# Designing a minibinder for a DUF433 protein

The target is a DUF433 domain-containing protein from Bacteroidota: MNQFTAITVHPEIQDGAPVFSGTRIRIETFCDFLRIGVSVNEFLREFPSITRDQALEVYDLVKRKYTPDQMAELAGGPGSNLQAGEGRMFAAA

The starting binder has 72 residues: SFDPEEDLKNGKISKETVLELWSELKEIIESGAPYKEKKKAALYLLYKLKLLPEALEDYAEELKKALKYVFQ

Co-folded model of the target and the binder:
Amino acid sequence: MNQFTAITVHPEIQDGAPVFSGTRIRIETFCDFLRIGVSVNEFLREFPSITRDQALEVYDLVKRKYTPDQMAELAGGPGSNLQAGEGRMFAAA
Amino acid sequence: SFDPEEDLKNGKISKETVLELWSELKEIIESGAPYKEKKKAALYLLYKLKLLPEALEDYAEELKKALKYVFQ
Repeated sequence: MNQFTAITVHPEIQDGAPVFSGTRIRIETFCDFLRIGVSVNEFLREFPSITRDQALEVYDLVKRKYTPDQMAELAGGPGSNLQAGEGRMFAAA
Repeated sequence: SFDPEEDLKNGKISKETVLELWSELKEIIESGAPYKEKKKAALYLLYKLKLLPEALEDYAEELKKALKYVFQ
């Protein structure tokens, strides 16, 4: 059981792009919709297979400036550093 | 094809423009075009629909189908 249940990375789903778990909807799509001014609530109306908990989990990462690739690291379940956005990896700079 | 910068500068955001973009999007989706082309068209249409929400009411059901195809 992974720590971030909202995000799945699998080579056969969207060419390995990170998606909302249980869906084929790319995390990038959510970011793109936010960029053009679509709210989280509007997004959930268009993609009802995504739960509000999943969207809010990812939205928190978007607010903290994580890229989809960095979010994929969290979901991939390697010993990834959850501090990657503001944590140990970037603090060494 | 579409040009959002020119349309906005010329004040040509209209229901007719949205209907043309919608027709283009349907054709792209039904043709099985690559994801990048479908995504670009869908995002542009969504942007235009946010500017003209009354046009969205006319095509809400078809829009939901298109979004399901393009982003799934």

The site on the target combines hydrophobic residues (F33, I36, F47), acidic ones (E28, D32, E42, E46) and loop residues such as R26 and G37. The binder meets it mainly through helices 3 and 4. All structures and binding effects here are computed predictions, not measurements. Each design is made from, and compared with, the best so far, called the incumbent. Mutations always refer to the binder.

(1) Problem: Y35 hydrogen-bonds to and lies against target R26, while F71 rests on target T29, F33 and F47. Where does Y35H/F71I land relative to the incumbent? Solution: Below it, in the prediction. No reliable binding pose emerges, perhaps because both smaller side chains cover less of the target.

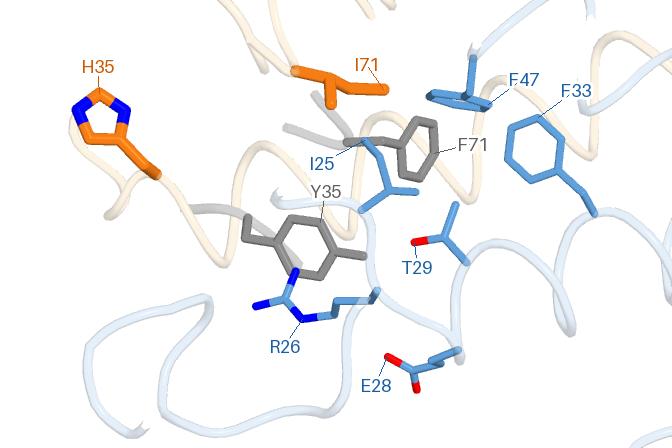
F71I and Y35H laid onto the incumbent's pose near target R26, F33 and F47, with old side chains gray, new ones orange and target residues blue. In every panel, a dashed line is a polar contact in that particular model; some don't hold up in repeat predictions, and the text doesn't count them.

(2) Problem: Y47 grazes target I36, K50 hydrogen-bonds to the target's G37 backbone and pairs with its E42, and F71 meets target F33 and F47. Can Y47W/K50Y/F71H be regarded as beneficial? Solution: No, it is predicted to be detrimental. The binder's placement becomes uncertain, plausibly because a salt bridge is forfeited and a polar ring replaces a hydrophobic one.

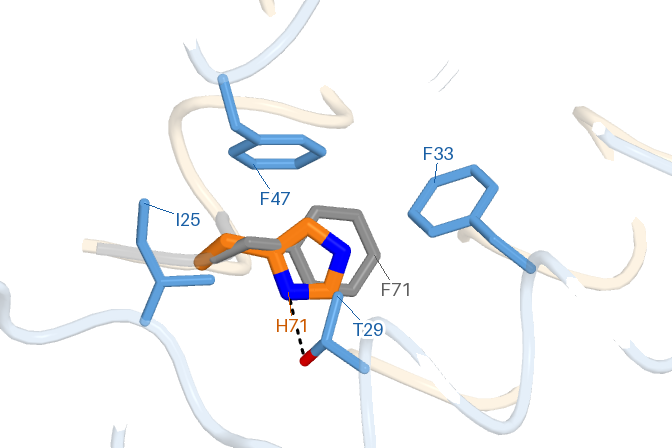
F71H beside target I25, T29, F33 and F47.

(3) Problem: Y35 engages target R26, and L67 leans on target E46. Is Y35N/L67Y a weaker or stronger partner? Solution: Weaker, the prediction suggests, with no dependable pose. Asparagine may be too short to stand in for Y35, or tyrosine too bulky at 67.

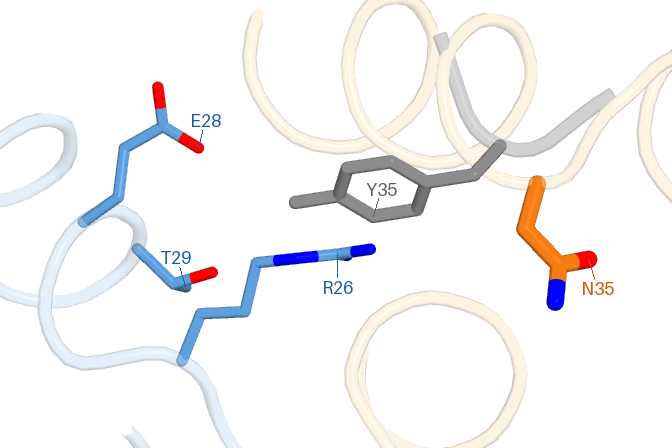
Y35N laid onto the incumbent's pose near target R26, E28 and T29.

(4) Problem: K50 pairs with target E42, and F71 sits against the target's aromatic F33 and F47. Gain, loss or no change from K50D/F71Y? Solution: A predicted loss. The complex is poorly defined. Aspartate would probably repel target E42, and tyrosine may put a hydroxyl where it lacks a partner.

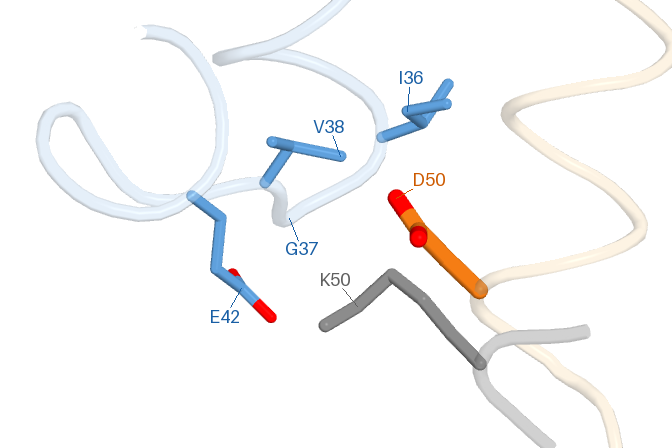
K50D overlaid on the incumbent's pose beside target G37, V38 and E42.

(5) Problem: K39 forms salt bridges with target E28 and D32, and F71 covers target T29, F33 and F47. What does K39R/F71L do to predicted affinity? Solution: It lowers it, leaving no trustworthy pose. Charge and hydrophobic character are both conserved, so shape probably matters at one or both positions.

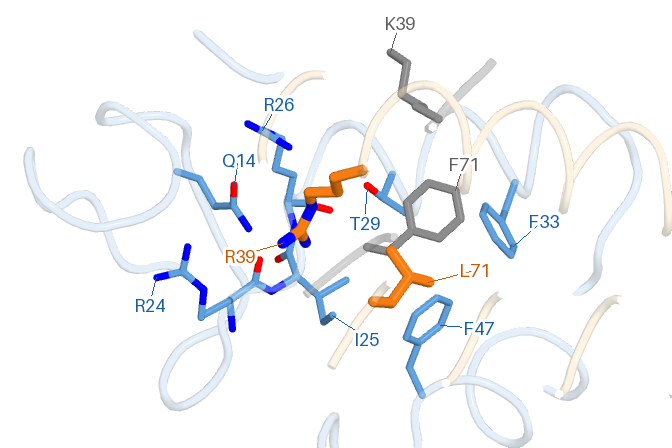
F71L and K39R overlaid on the incumbent's pose near target R26, T29, F33 and F47.

(6) Problem: Y35 contacts target R26 and L67 target E46, while Q72 touches target I25 and makes backbone hydrogen bonds to target Q14 and R24. Where does Y35E/L67V/Q72M rank against the incumbent? Solution: Below it, as computed. No clear binding mode appears. Glutamate could in principle pair with target R26, but the surface given up at 35 and 67 may matter more.

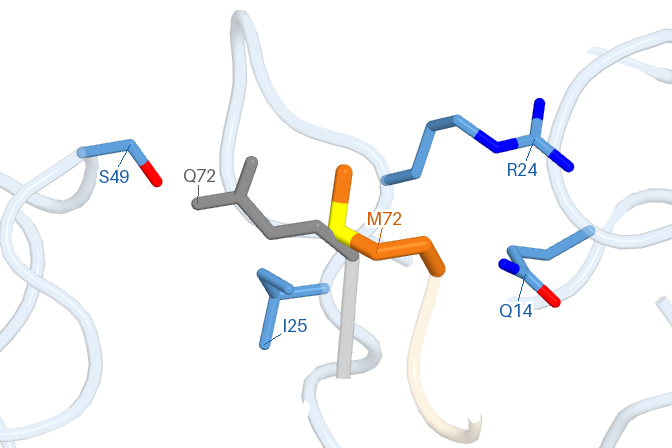
Q72M beside target Q14, R24, I25 and S49.

(7) Problem: K50 engages target G37 and E42, while K68 has no steady partner. Can K50R/K68R be considered helpful for binding? Solution: Yes, it is predicted to help, and it becomes the incumbent. R50 keeps the backbone hydrogen bond and salt bridge, and rests on target V38 instead of G37. R68 makes no lasting contact. Retaining positive charge probably suits this acidic site, but neither mutation can be credited alone.

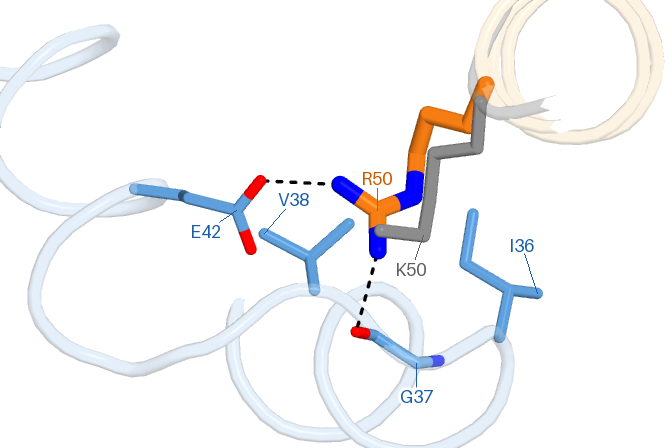
K50R beside target I36, G37, V38 and E42.

(8) Problem: Y35 bonds to target R26, K39 bridges target E28 and D32, and L43 lies against target D32 and F33. Is Y35F/K39L/L43P a weaker or stronger partner? Solution: Far weaker, by prediction, with no credible pose. The mutations remove a hydroxyl and a charge, and proline probably distorts helix 3.

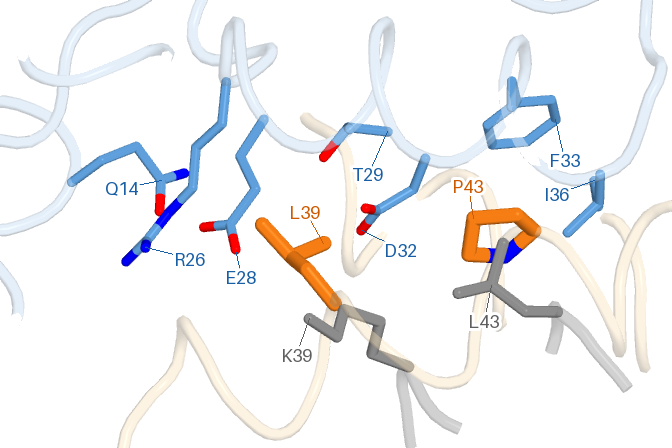
L43P and K39L near target E28, D32, F33 and I36.

(9) Problem: R50 contacts target G37, V38 and E42, and F71 meets the target's aromatic pair. Gain, loss or no change from R50H/F71T? Solution: A large computed loss. The binder cannot be placed reliably. Histidine is shorter than arginine and mostly neutral, while threonine probably leaves the target's rings poorly covered.

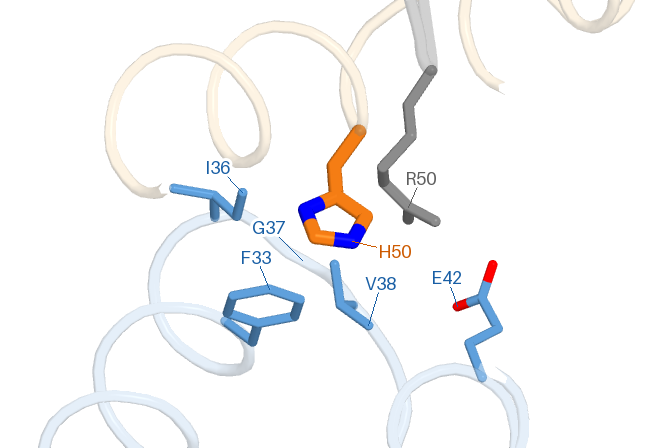
R50H laid onto the incumbent's pose near target G37, V38 and E42.

(10) Problem: Y35 meets target R26, L43 meets target D32 and F33, and L67 currently has no steady contact. What does Y35E/L43Y/L67N do to modelled affinity? Solution: It lowers it sharply, and the pose is uncertain. Tyrosine may crowd position 43, while the other two mutations trade nonpolar surface for polar groups.

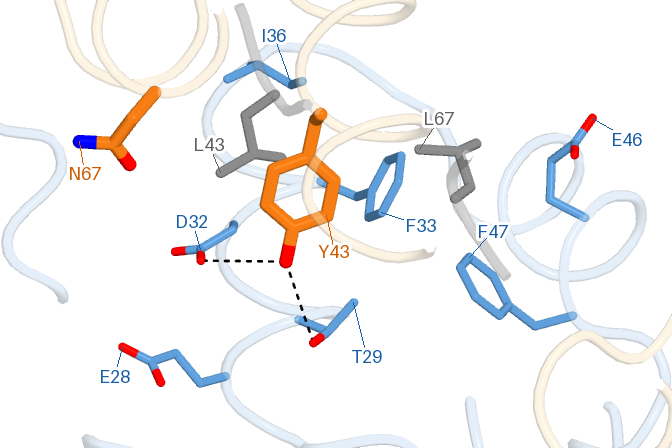
L43Y and L67N near target D32, F33, E46 and F47.

(11) Problem: R50 bonds to target G37 and E42, and F71 lies on target F33 and F47. Where does R50F/F71H land relative to the incumbent? Solution: Far below it in predicted binding, without a settled pose. Phenylalanine cannot supply arginine's polar bonds, and histidine is probably a poor match for the hydrophobic patch.

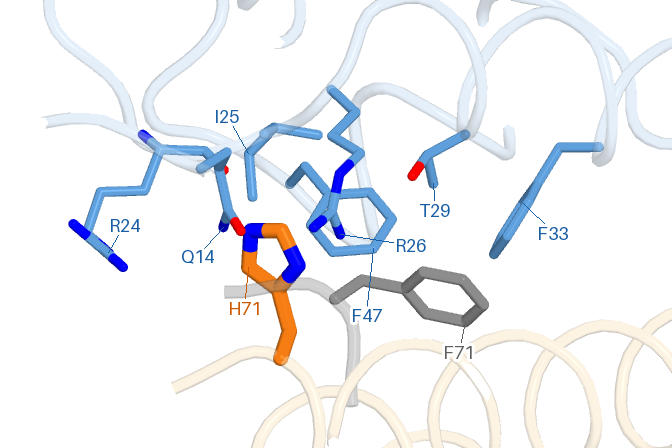
F71H overlaid on the incumbent's pose near target T29, F33 and F47.

(12) Problem: R50 engages target G37, V38 and E42, while K64 just brushes target E46. Can R50K/K64R be regarded as beneficial? Solution: Yes, the predicted benefit is large, and this becomes the incumbent. K50 keeps both polar bonds and again rests on target G37, while R64 still only brushes target E46. These contacts do not explain the size of the gain. The design now differs from the start only by K64R/K68R, so its advantage over the start lies in that pair.

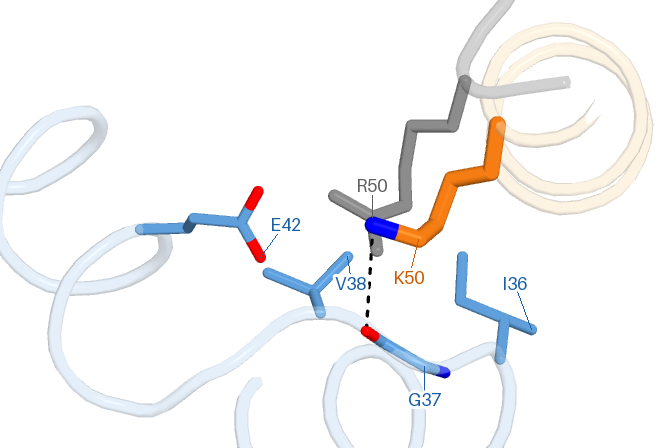
R50K beside target I36, G37, V38 and E42.

(13) Problem: K39 pairs with target E28 and D32, L43 rests on target D32 and F33, and K50 bonds to target G37 and E42. Is K39T/L43V/K50A a weaker or stronger partner? Solution: Much weaker, as modelled, with no convincing pose. Removing two charges and shortening the leucine probably costs helix 3 much of its grip.

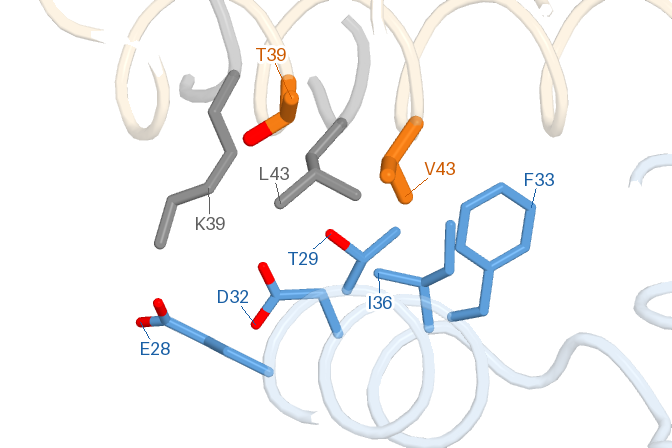
L43V and K39T near target E28, D32, F33 and I36.

(14) Problem: K48 and L63 make no steady target contact, and L67 grazes target E46. Gain, loss or no change from K48A/L63F/L67I? Solution: A predicted gain, giving a new incumbent. A48 and F63 still lack steady contacts, and I67 lightly touches target F33. L43 now reaches target I36 and L46 reaches target V38, while K50 stops resting on target G37 and Q72 loses its bond to target Q14. The mutations may act indirectly, by adjusting how the helices sit.

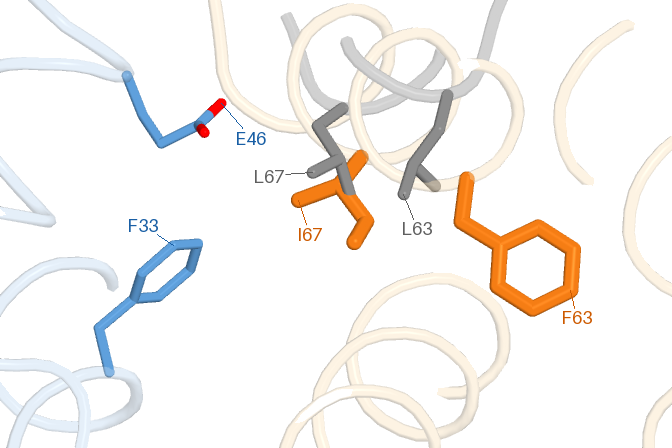
L67I and L63F with target F33 and E46.

(15) Problem: Binder L46 nestles against target F33, I36 and V38, I67 skims target F33, and R68 now forms a salt bridge with target E46. What does L46K/I67A/R68A do to expected affinity? Solution: It lowers it greatly. K46 still touches target F33 and pairs with target E46, but A67 and A68 make no steady contact. R64 loses its salt bridge, L43 leaves target I36 and Q72 leaves target F47. Although K39 and K50 gain some packing, the new contacts apparently cannot repay the lost hydrophobic cover and arginine bridges.

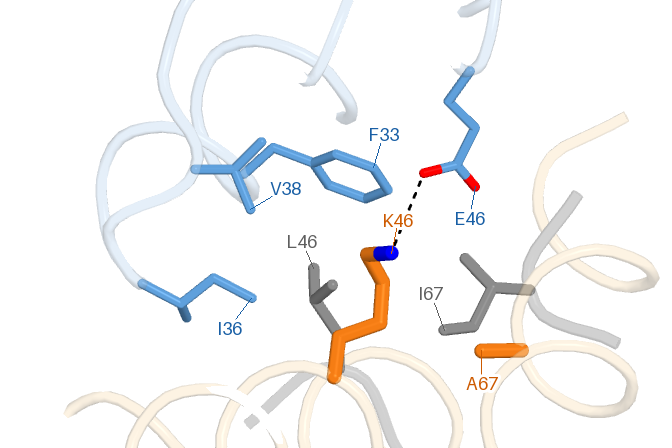
L46K and I67A near target F33, I36, V38 and E46.

(16) Problem: R64 and R68 both pair with target E46, and F71 covers target T29, F33 and F47. Where does R64E/R68I/F71G stand against the incumbent? Solution: Far below it, by prediction, with no reliable pose. Glutamate probably repels target E46, isoleucine cannot form a salt bridge, and glycine removes the ring and may loosen helix 4.

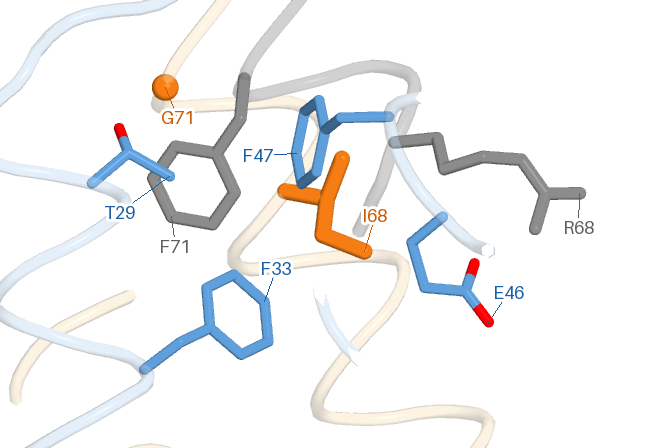
F71G and R68I near target T29, F33, E46 and F47.

The best is design 14, which carries K48A/L63F/K64R/L67I/K68R. Its interface is modelled with confidence, and it is predicted to bind far better than the start.

Its sequence is: SFDPEEDLKNGKISKETVLELWSELKEIIESGAPYKEKKKAALYLLYALKLLPEALEDYAEEFRKAIRYVFQ

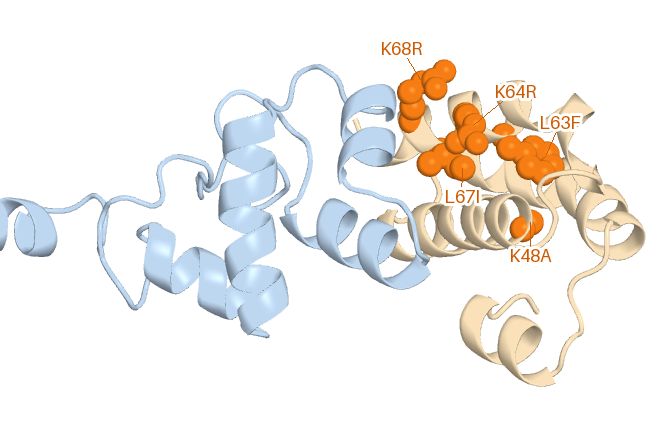
The final complex, with the target pale blue, the binder pale orange and side chains that differ from the start as orange spheres.

The predictions favor a hydrophobic center flanked by positive charge. Leucines at binder positions 43 and 46 cover target F33, I36 and V38, and phenylalanine at 71 meets target T29, F33 and F47. Around them, K39 pairs with target E28 and D32, lysine or arginine at 50 bonds to target G37 and E42, and arginines at 64 and 68 pair with target E46. Tyrosine at 35 offers target R26 both a ring and a hydrogen bond.

The predictions disfavor designs that neutralize or reverse those charges, put a charge at binder position 46, or replace Y35, L43 or F71, even with similar residues. Because these mutations all come in combinations, the overall pattern is better supported than the cost of any single one.